Student: An aspartate on a loop of the target, a DUF433 domain-containing protein from Gammaproteobacteria, sits among arginines of our starting antibody Fv.

Target: MVEIQNEIRGGVPVLKGTRIPVAKILAELTEDMTLTDIAKDYNINVQQVRMFIEGLAILLDRSFQS

Starting Fv: VH: EVQLVESGGGLVQPGGSLRLSCAASGFNFRLSFIHWVRQAPGKGLEWVAEFFIIADKRYYADSVKGRFTISADTSKNTAYLQMNSLRAEDTAVYYCARSRLTVDGDRLIPTIAYWGQGTLVTVSS VL: DIQMTQSPSSLSASVGDRVTITCRASQSIGSSVAWYQQKPGKAPKLLIYSASRLQSGVPSRFSGSRSGTDFTLTISSLQPEDFATYYCQQRRRGISTFGQGTKVEIK

Predicted starting complex, target first:
């Protein structure tokens, strides 16, 4: 779901298969945009956005002892 | 285990400055929403600031804009609240807090879910 | 700025009572509302998020609902440990606002 694009973005995390920084997607979602709005703005699949965000929510709610 | 431990509270005179710290552990600090929430003695909760660390987005309550700055040092997993030009009405217990993220329908909702123990700031002559 | 008007400011109730606390948003905010319980000398505890979802570990006697800009916290059968102060909270576009709080006291 997320990969690092060292040459394009100086090693920032991006959504897999795109050049879109993860942090930008998260900031826009928390600024009153929907998953559908994000998918339209970046011309990407809404299910890809949903799977990324749901995976992130799980990761953020657990201990880093895994 | 999610843990948030505040420190740096104390007595300060009006017009003074104070820096609060929030040591964090047990979660991904860079992907977090960190908040400061205060409570004056005998009063209700007042949200002060939010920092979405990885996005470098900071938000402040109107009552503290221009005087308070939220920041973080990701190498130390520590958030800070720099408080300048302090007033008597800034006297409160200051809580550091962290949001959880949930997807509700087509939206992402951060909700404050984890709180520290609080640190007391007293602004008095 | 979005204001959350919480009512009542206090109430007295007996164990076993049904208790209802209301917050009204000053404008439409969707479901981005949470409810917190706070006991004296302690940090707040999350009870309800997204207007109606129960936080893990919170007893099922707590519930939340939304009707337009009115948000309600209900305790179906008040227990001794529920005597506390309750706050609603909204967040939108990075800005959060708490209600004034409702103190629930033993009758």
């Amino acid at each position: 779901m997320v990969e690092i694009q060292n040459e394009i973005r100086g090693g920032v995390p991006v959504l897999k298969g795109t050049r879109i920084p993860v942090a930008k997607i998260l900031a826009e979602l928390t600024e009153d945009m929907t998953l559908t709005d994000i998918a339209k703005d970046y011309n990407i699949n809404v299910q890809q956005v949903r799977m990324f965000i749901e995976g992130l929510a799980i990761l953020l709610d657990r201990s880093f002892q895994s | 285990e999610v843990q948030l431990v505040e420190s740096g509270g104390g007595l300060v005179q009006p017009g003074g400055s104070l820096r609060l710290s929030c040591a964090a552990s047990g979660f991904n600090f860079r992907l977090s929403f960190i908040h400061w929430v205060r409570q004056a003695p005998g009063k209700g909760l007042e949200w002060v600031a939010e920092f979405f660390i990885i996005a470098d987005k900071r938000y402040y309550a109107d009552s503290v804009k221009g005087r308070f700055t939220i920041s973080a040092d990701t190498s130390k997993n520590t958030a800070y609240l720099q408080m300048n030009s302090l007033r008597a009405e800034d006297t409160a217990v200051y809580y550091c807090a962290r949001s959880r993220l949930t997807v509700d329908g087509d939206r992402l909702i951060p909700t404050i879910a984890y709180w520290g123990q609080g640190t007391l700031v007293t602004v008095s002559s | 700025d979005i204001q959350m008007t919480q009512s009542p400011s206090s109430l007295s109730a007996s164990v076993g009572d049904r208790v209802t606390i209301t917050c009204r948003a000053s404008q439409s905010i969707g479901s981005s509302v949470a409810w917190y319980q706070q006991k004296p000398g302690k940090a707040p505890k999350l009870l309800i998020y997204s207007a109606s979802r129960l936080q893990s570990g919170v007893p099922s006697r707590f519930s939340g609902s939304r009707s337009g800009t009115d948000f309600t916290l209900t305790i179906s059968s008040l227990q001794p440990e529920d005597f506390a102060t309750y706050y609603c909270q909204q967040r939108r576009r990075g800005i959060s606002t708490f209600g004034q709080g409702t103190k629930v006291e033993i009758k």

What surrounds it?

Tutor: That is Asp32, which lies beside helices rich in leucine and alanine. Every structure and outcome here is computed, not measured. H: and L: mark the antibody's heavy and light chains, target residues have no prefix, and numbering is sequential along each chain. The parent sequence is the best design so far.

Student: Does H:L101Y + H:L108Y impair binding?

Tutor: Yes, predicted binding is severely impaired. H:Leu101 rests on Ala57 and Leu60, and H:Leu108 on Leu29 and Ile53. The variant has no reliable placement on the target. Tyrosine may be too bulky or polar for one or both hydrophobic spots.

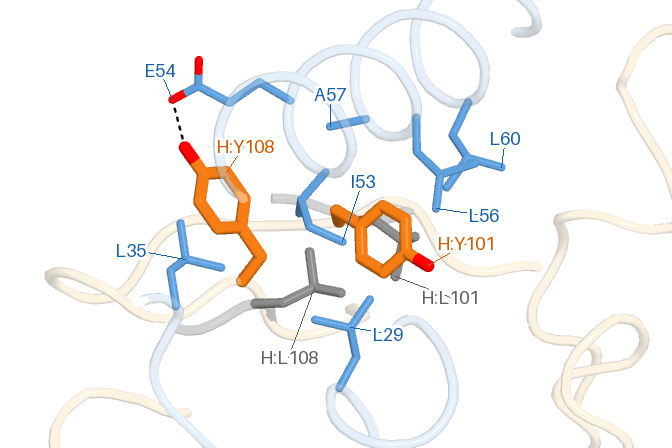
H:L101Y + H:L108Y near Leu29, Ile53, Ala57 and Leu60, with old side chains gray, new ones orange and target residues blue. These views use one predicted model apiece and draw its polar contacts as dashes; the description keeps to bonds found in a majority of the models.

Student: Claim: H:V103I + H:P110V beats the parent sequence. Agree or disagree?

Tutor: Agree, it is predicted to bind better and becomes the parent sequence. H:Val103 contacts Ile53 and Glu54, while the longer isoleucine reaches Leu35, Arg50 and Ile53, plausibly filling that space better. H:Val110 only grazes Thr30, where proline sat snugly, and salt bridges to Arg50 and Asp32 disappear elsewhere. Neither mutation can be credited alone.

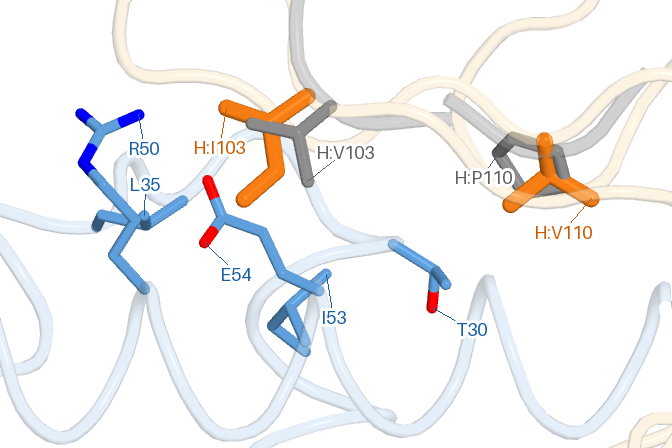
H:V103I + H:P110V near Thr30, Leu35, Arg50 and Ile53.

Student: Is H:A55L + H:K57Q likely to gain or lose affinity?

Tutor: It is expected to lose affinity. H:Leu55 settles against Ala23, Leu26 and Ala27, a patch alanine hardly reaches, but H:Gln57 loosens lysine's contact with Ala27. The H:Tyr59 hydrogen bond to Glu31 and the H:Arg100 salt bridge to Asp61 also go, perhaps outweighing the added packing.

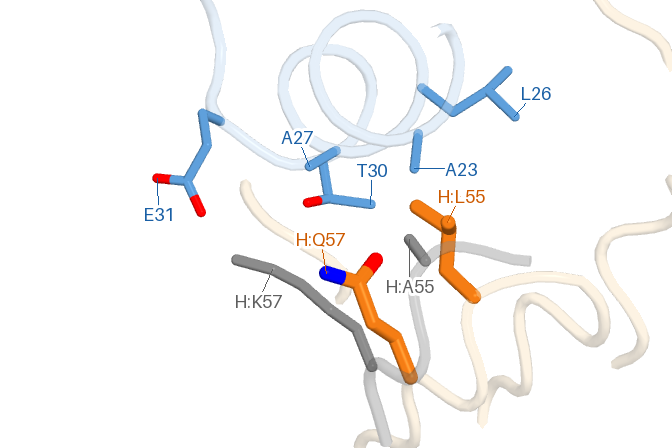
H:A55L + H:K57Q near Ala23, Leu26, Ala27 and Glu31.

Student: Verdict on H:L31Y + L:R92Y?

Tutor: Detrimental, by prediction. H:Leu31 lies against Leu56, whereas its tyrosine replacement meets Pro13. L:Tyr92, being neutral, cannot keep arginine's salt bridge to Asp32, although H:Arg107 regains one. Either mutation could be responsible.

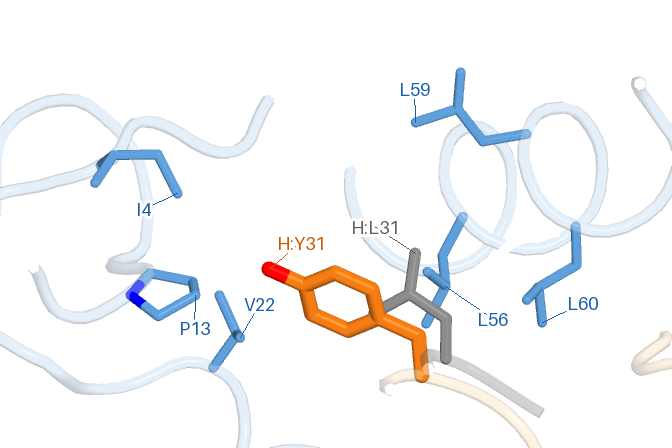
H:L31Y near Pro13, Leu56 and Leu60.

Student: Before I put H:G26S on the order sheet, does it hurt binding?

Tutor: No, it is predicted to help, and it carries forward. Both residues merely brush Ser63, but nearby H:Asn28 gains contact with Leu59. Serine is less flexible than glycine and may steady this loop.

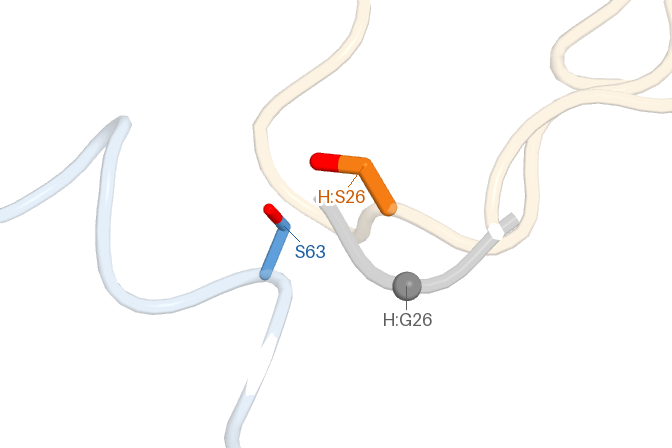
H:G26S near Ser63.

Student: Does H:F27R + H:I103V + H:D106G + H:R107V impair binding?

Tutor: Yes, drastically in the prediction, which yields no dependable bound arrangement. In the parent sequence, H:Phe27 covers Leu59, H:Ile103 sits between Leu35 and Ile53, H:Asp106 hydrogen-bonds to Thr34 and Thr36, and H:Arg107 bonds to the Asp32 backbone. Hydrophobic and polar contacts are altered together, so the blame cannot be divided.

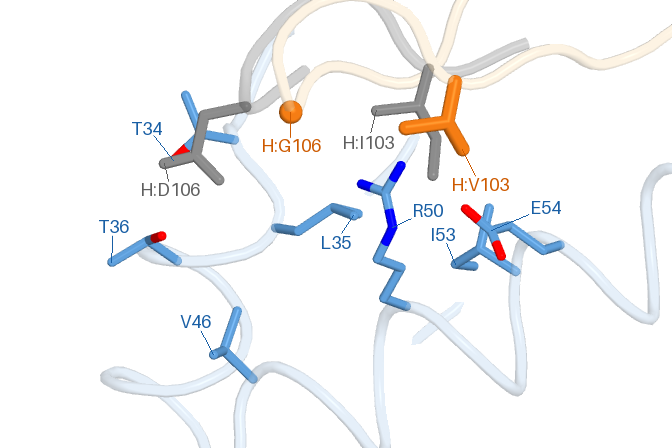
H:D106G + H:I103V near Thr34, Leu35, Thr36 and Ile53.

Student: Claim: H:K57N + L:R53K is a better binder than the parent sequence. Agree?

Tutor: Disagree; modelled binding is worse. H:Lys57 leans on Ala27, which the shorter asparagine scarcely reaches. Neither L:Arg53 nor its replacement has a lasting target contact.

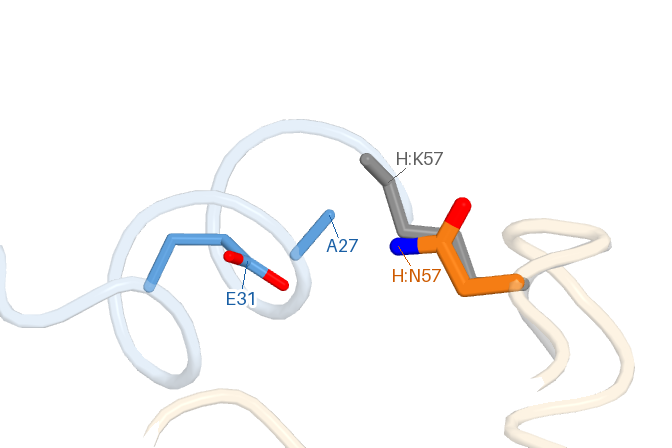
H:K57N near Ala27 and Glu31.

Student: Assess H:D106E + L:R92P + L:R93Y + L:G94P: affinity gained or lost?

Tutor: A loss is predicted. H:Glu106 keeps much of aspartate's hydrogen bonding and adds a salt bridge to Arg50. However, L:Arg92 and L:Arg93 give up their salt bridges to Asp32. L:Tyr93 lies on Thr30 and Glu31 instead, and neither proline engages the target. Glu31 also trades its H:Tyr59 hydrogen bond for pairing with H:Lys57. Removing positive charge beside Asp32 is one plausible cost.

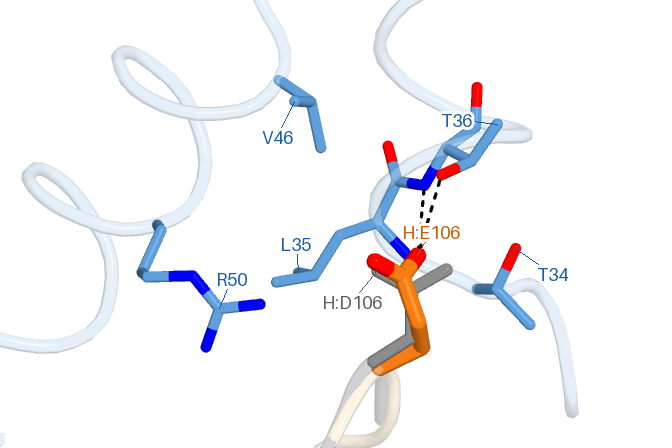
H:D106E near Thr34, Leu35, Thr36 and Arg50.

Student: Verdict on H:R30L + H:T102S?

Tutor: Beneficial as computed, so both enter the parent sequence. Neither position holds onto the target before or after. H:Ile54 gains contact with Pro13, but the contacts offer no direct explanation.

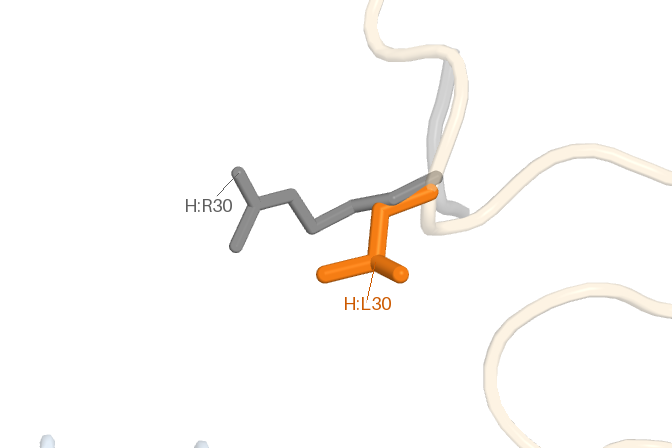
H:R30L, with no target residue close enough to draw.

Student: Before I order H:I54V + H:L101H, does it hurt?

Tutor: Yes, predicted binding suffers greatly. Shortening H:Ile54 keeps Ala23 but loses Pro13, while H:His101 keeps Ala57 and Leu60 but loses Leu56. Both reduce hydrophobic coverage, which a new salt bridge between H:Lys57 and Glu31 apparently cannot replace.

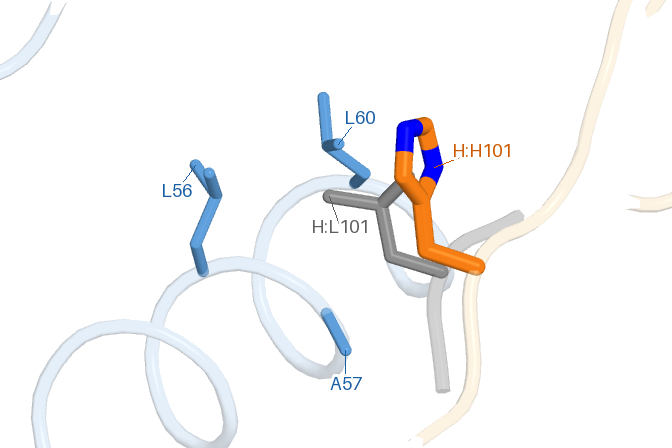
H:L101H near Leu56, Ala57 and Leu60.

Student: Does L:I29V impair binding?

Tutor: No; predicted binding is about the same, and the parent sequence stays. Neither residue makes sustained contact with the target, so trimming a methyl group probably matters little.

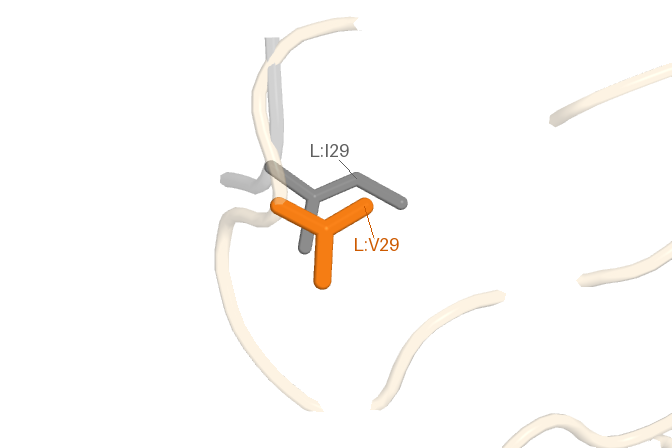
L:I29V, with no target residue close enough to draw.

Student: Claim: H:K57N alone improves on the parent sequence. Agree?

Tutor: Disagree; it is predicted to bind worse. Here lysine only skims Ala27 and Glu31, and asparagine only Ala27. Such faint contacts explain little, though lysine's length and positive charge may suit the neighborhood of acidic Glu31.

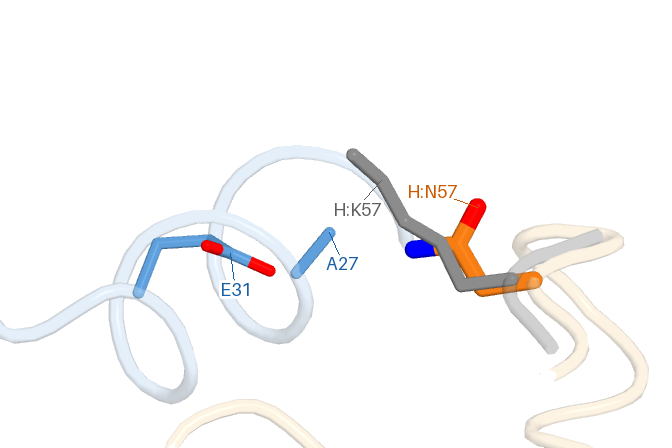
H:K57N beside Ala27 and Glu31.

Student: Is H:F52I + H:L101M + H:S102A + H:V110I likely to gain or lose affinity?

Tutor: A gain is expected, and all four carry forward. H:Phe52 covers Leu26 and Ala27, whereas isoleucine takes Thr30. H:Phe33 shifts from Thr30 to Leu26, H:Ala55 meets Ala23, and H:Tyr59 meets Thr30, suggesting that a smaller residue lets its neighbors settle. Flexible, nonpolar H:Met101 retains leucine's contacts with Leu56, Ala57 and Leu60. H:Ala102 and H:Ile110 have no stable target contact. This variant alone cannot apportion the credit.

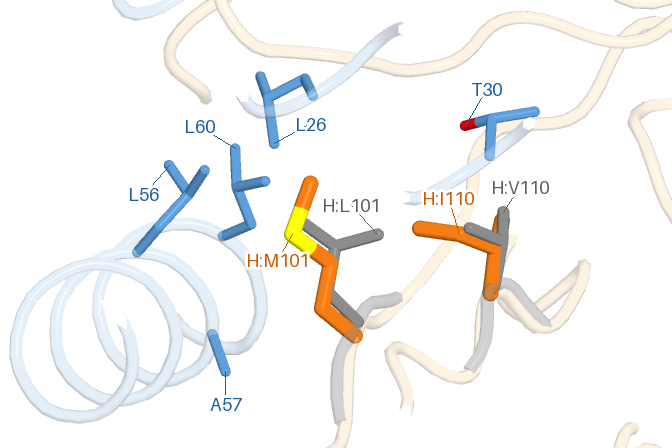
H:L101M + H:V110I near Thr30, Leu56, Ala57 and Leu60.

Student: Verdict on H:I52F + H:S99A?

Tutor: Strongly detrimental, by prediction. Phenylalanine returns to Leu26 and Ala27, and those new contacts of H:Phe33, H:Ala55 and H:Tyr59 vanish, although others appear at Leu59, Leu60 and Ser63. Neither H:Ser99 nor alanine engages the target, so any effect there is probably indirect.

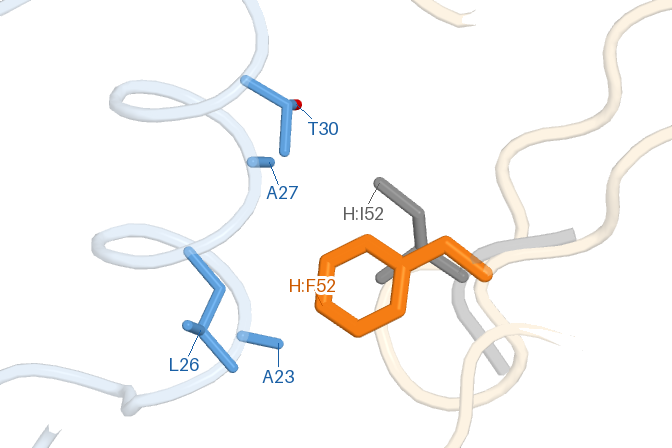
H:I52F near Ala23, Leu26, Ala27 and Thr30.

Student: Before H:I52F goes on the order sheet by itself, does it hurt?

Tutor: Yes, modelled binding suffers. The ring again takes Leu26 and Ala27, H:Phe33 moves back to Thr30, and H:Ala55 and H:Tyr59 lose their packing. This isolates a preference for isoleucine in this background, probably through the fit of its neighbors.

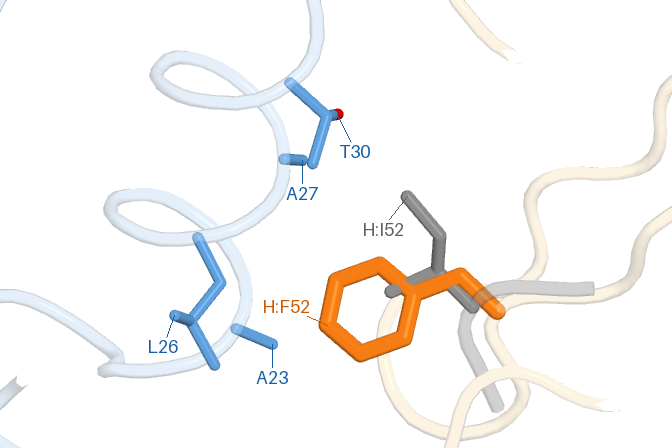
H:I52F beside Leu26, Ala27 and Thr30.

Student: Does H:S26G + H:I52F impair binding?

Tutor: Yes, the predicted loss is large. H:Ser26 now shares a backbone hydrogen bond with Phe64, while glycine just brushes Ser63. H:Phe52 takes Leu26 from H:Phe33, H:Ile54 loses Pro13, and H:Ala55 loses Ala23. The drop exceeds that of H:I52F alone, consistent with serine steadying its loop.

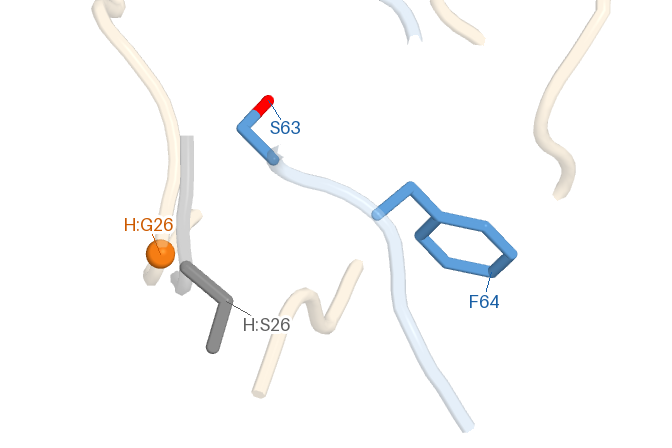
H:S26G near Ser63 and Phe64.

Student: Claim: H:I52F + H:K57N outdoes the parent sequence. Agree?

Tutor: Disagree; it is predicted to bind far worse. H:Phe52 swaps isoleucine's Thr30 contact for Leu26, with the same losses at H:Phe33, H:Ile54 and H:Ala55. H:Asn57 only grazes Ala27, where lysine rests firmly. Each mutation is unfavorable alone, and their costs appear to accumulate.

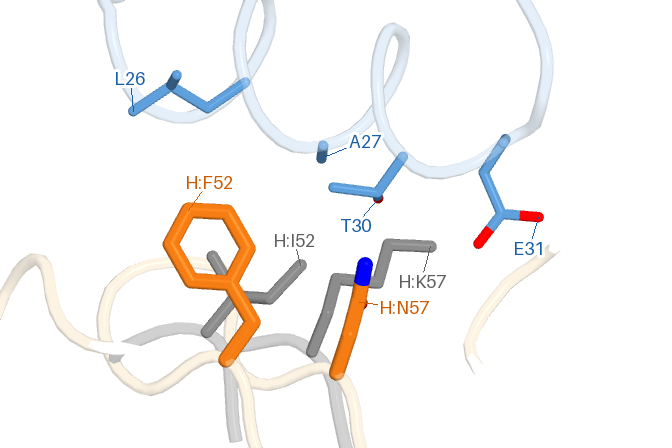
H:I52F + H:K57N near Leu26, Ala27, Thr30 and Glu31.

Student: Which design is best overall?

Tutor: The one carrying H:G26S + H:R30L + H:F52I + H:L101M + H:T102A + H:V103I + H:P110I, with the light chain unchanged. It is predicted to bind far better than the start, through a confidently modelled interface.

Final Fv: VH: EVQLVESGGGLVQPGGSLRLSCAASSFNFLLSFIHWVRQAPGKGLEWVAEFIIIADKRYYADSVKGRFTISADTSKNTAYLQMNSLRAEDTAVYYCARSRMAIDGDRLIITIAYWGQGTLVTVSS VL: DIQMTQSPSSLSASVGDRVTITCRASQSIGSSVAWYQQKPGKAPKLLIYSASRLQSGVPSRFSGSRSGTDFTLTISSLQPEDFATYYCQQRRRGISTFGQGTKVEIK

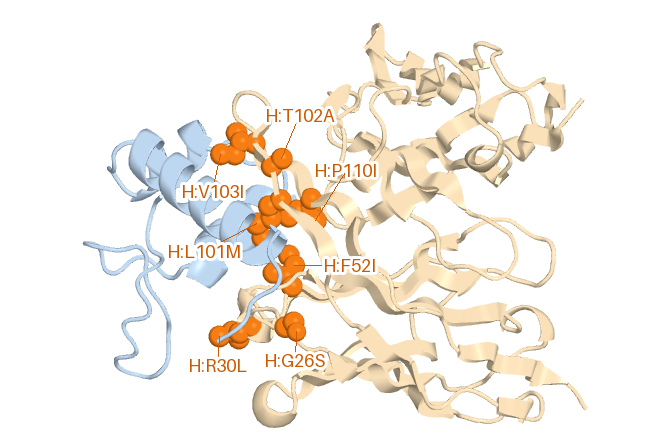
The final complex, with the target pale blue, the binder pale orange and side chains that differ from the start as orange spheres.

Student: So what does this target want from a binder?

Tutor: On its helices, the predictions favor nonpolar side chains of moderate size: methionine or leucine at H:101 over Leu56, Ala57 and Leu60, H:Ile103 between Leu35 and Ile53, and H:Leu108 on Leu29. They favor H:Ile52 on Thr30, leaving Leu26 to H:Phe33, with H:Ile54 reaching Pro13 and long H:Lys57 beside Ala27.

Around the loops they favor polar partners: H:Asp106 for Thr34 and Thr36, H:Tyr59 for neighboring Glu31, L:Arg92 and L:Arg93 for Asp32, and H:Ser26 near Phe64.

They disfavor phenylalanine at H:52, asparagine at H:57 and glycine at H:26, each shown by a single mutation. Less certainly, because the mutations come in groups, they argue against polar rings at H:101 or H:108 and against stripping away the partners of Asp32, Thr34 and Thr36.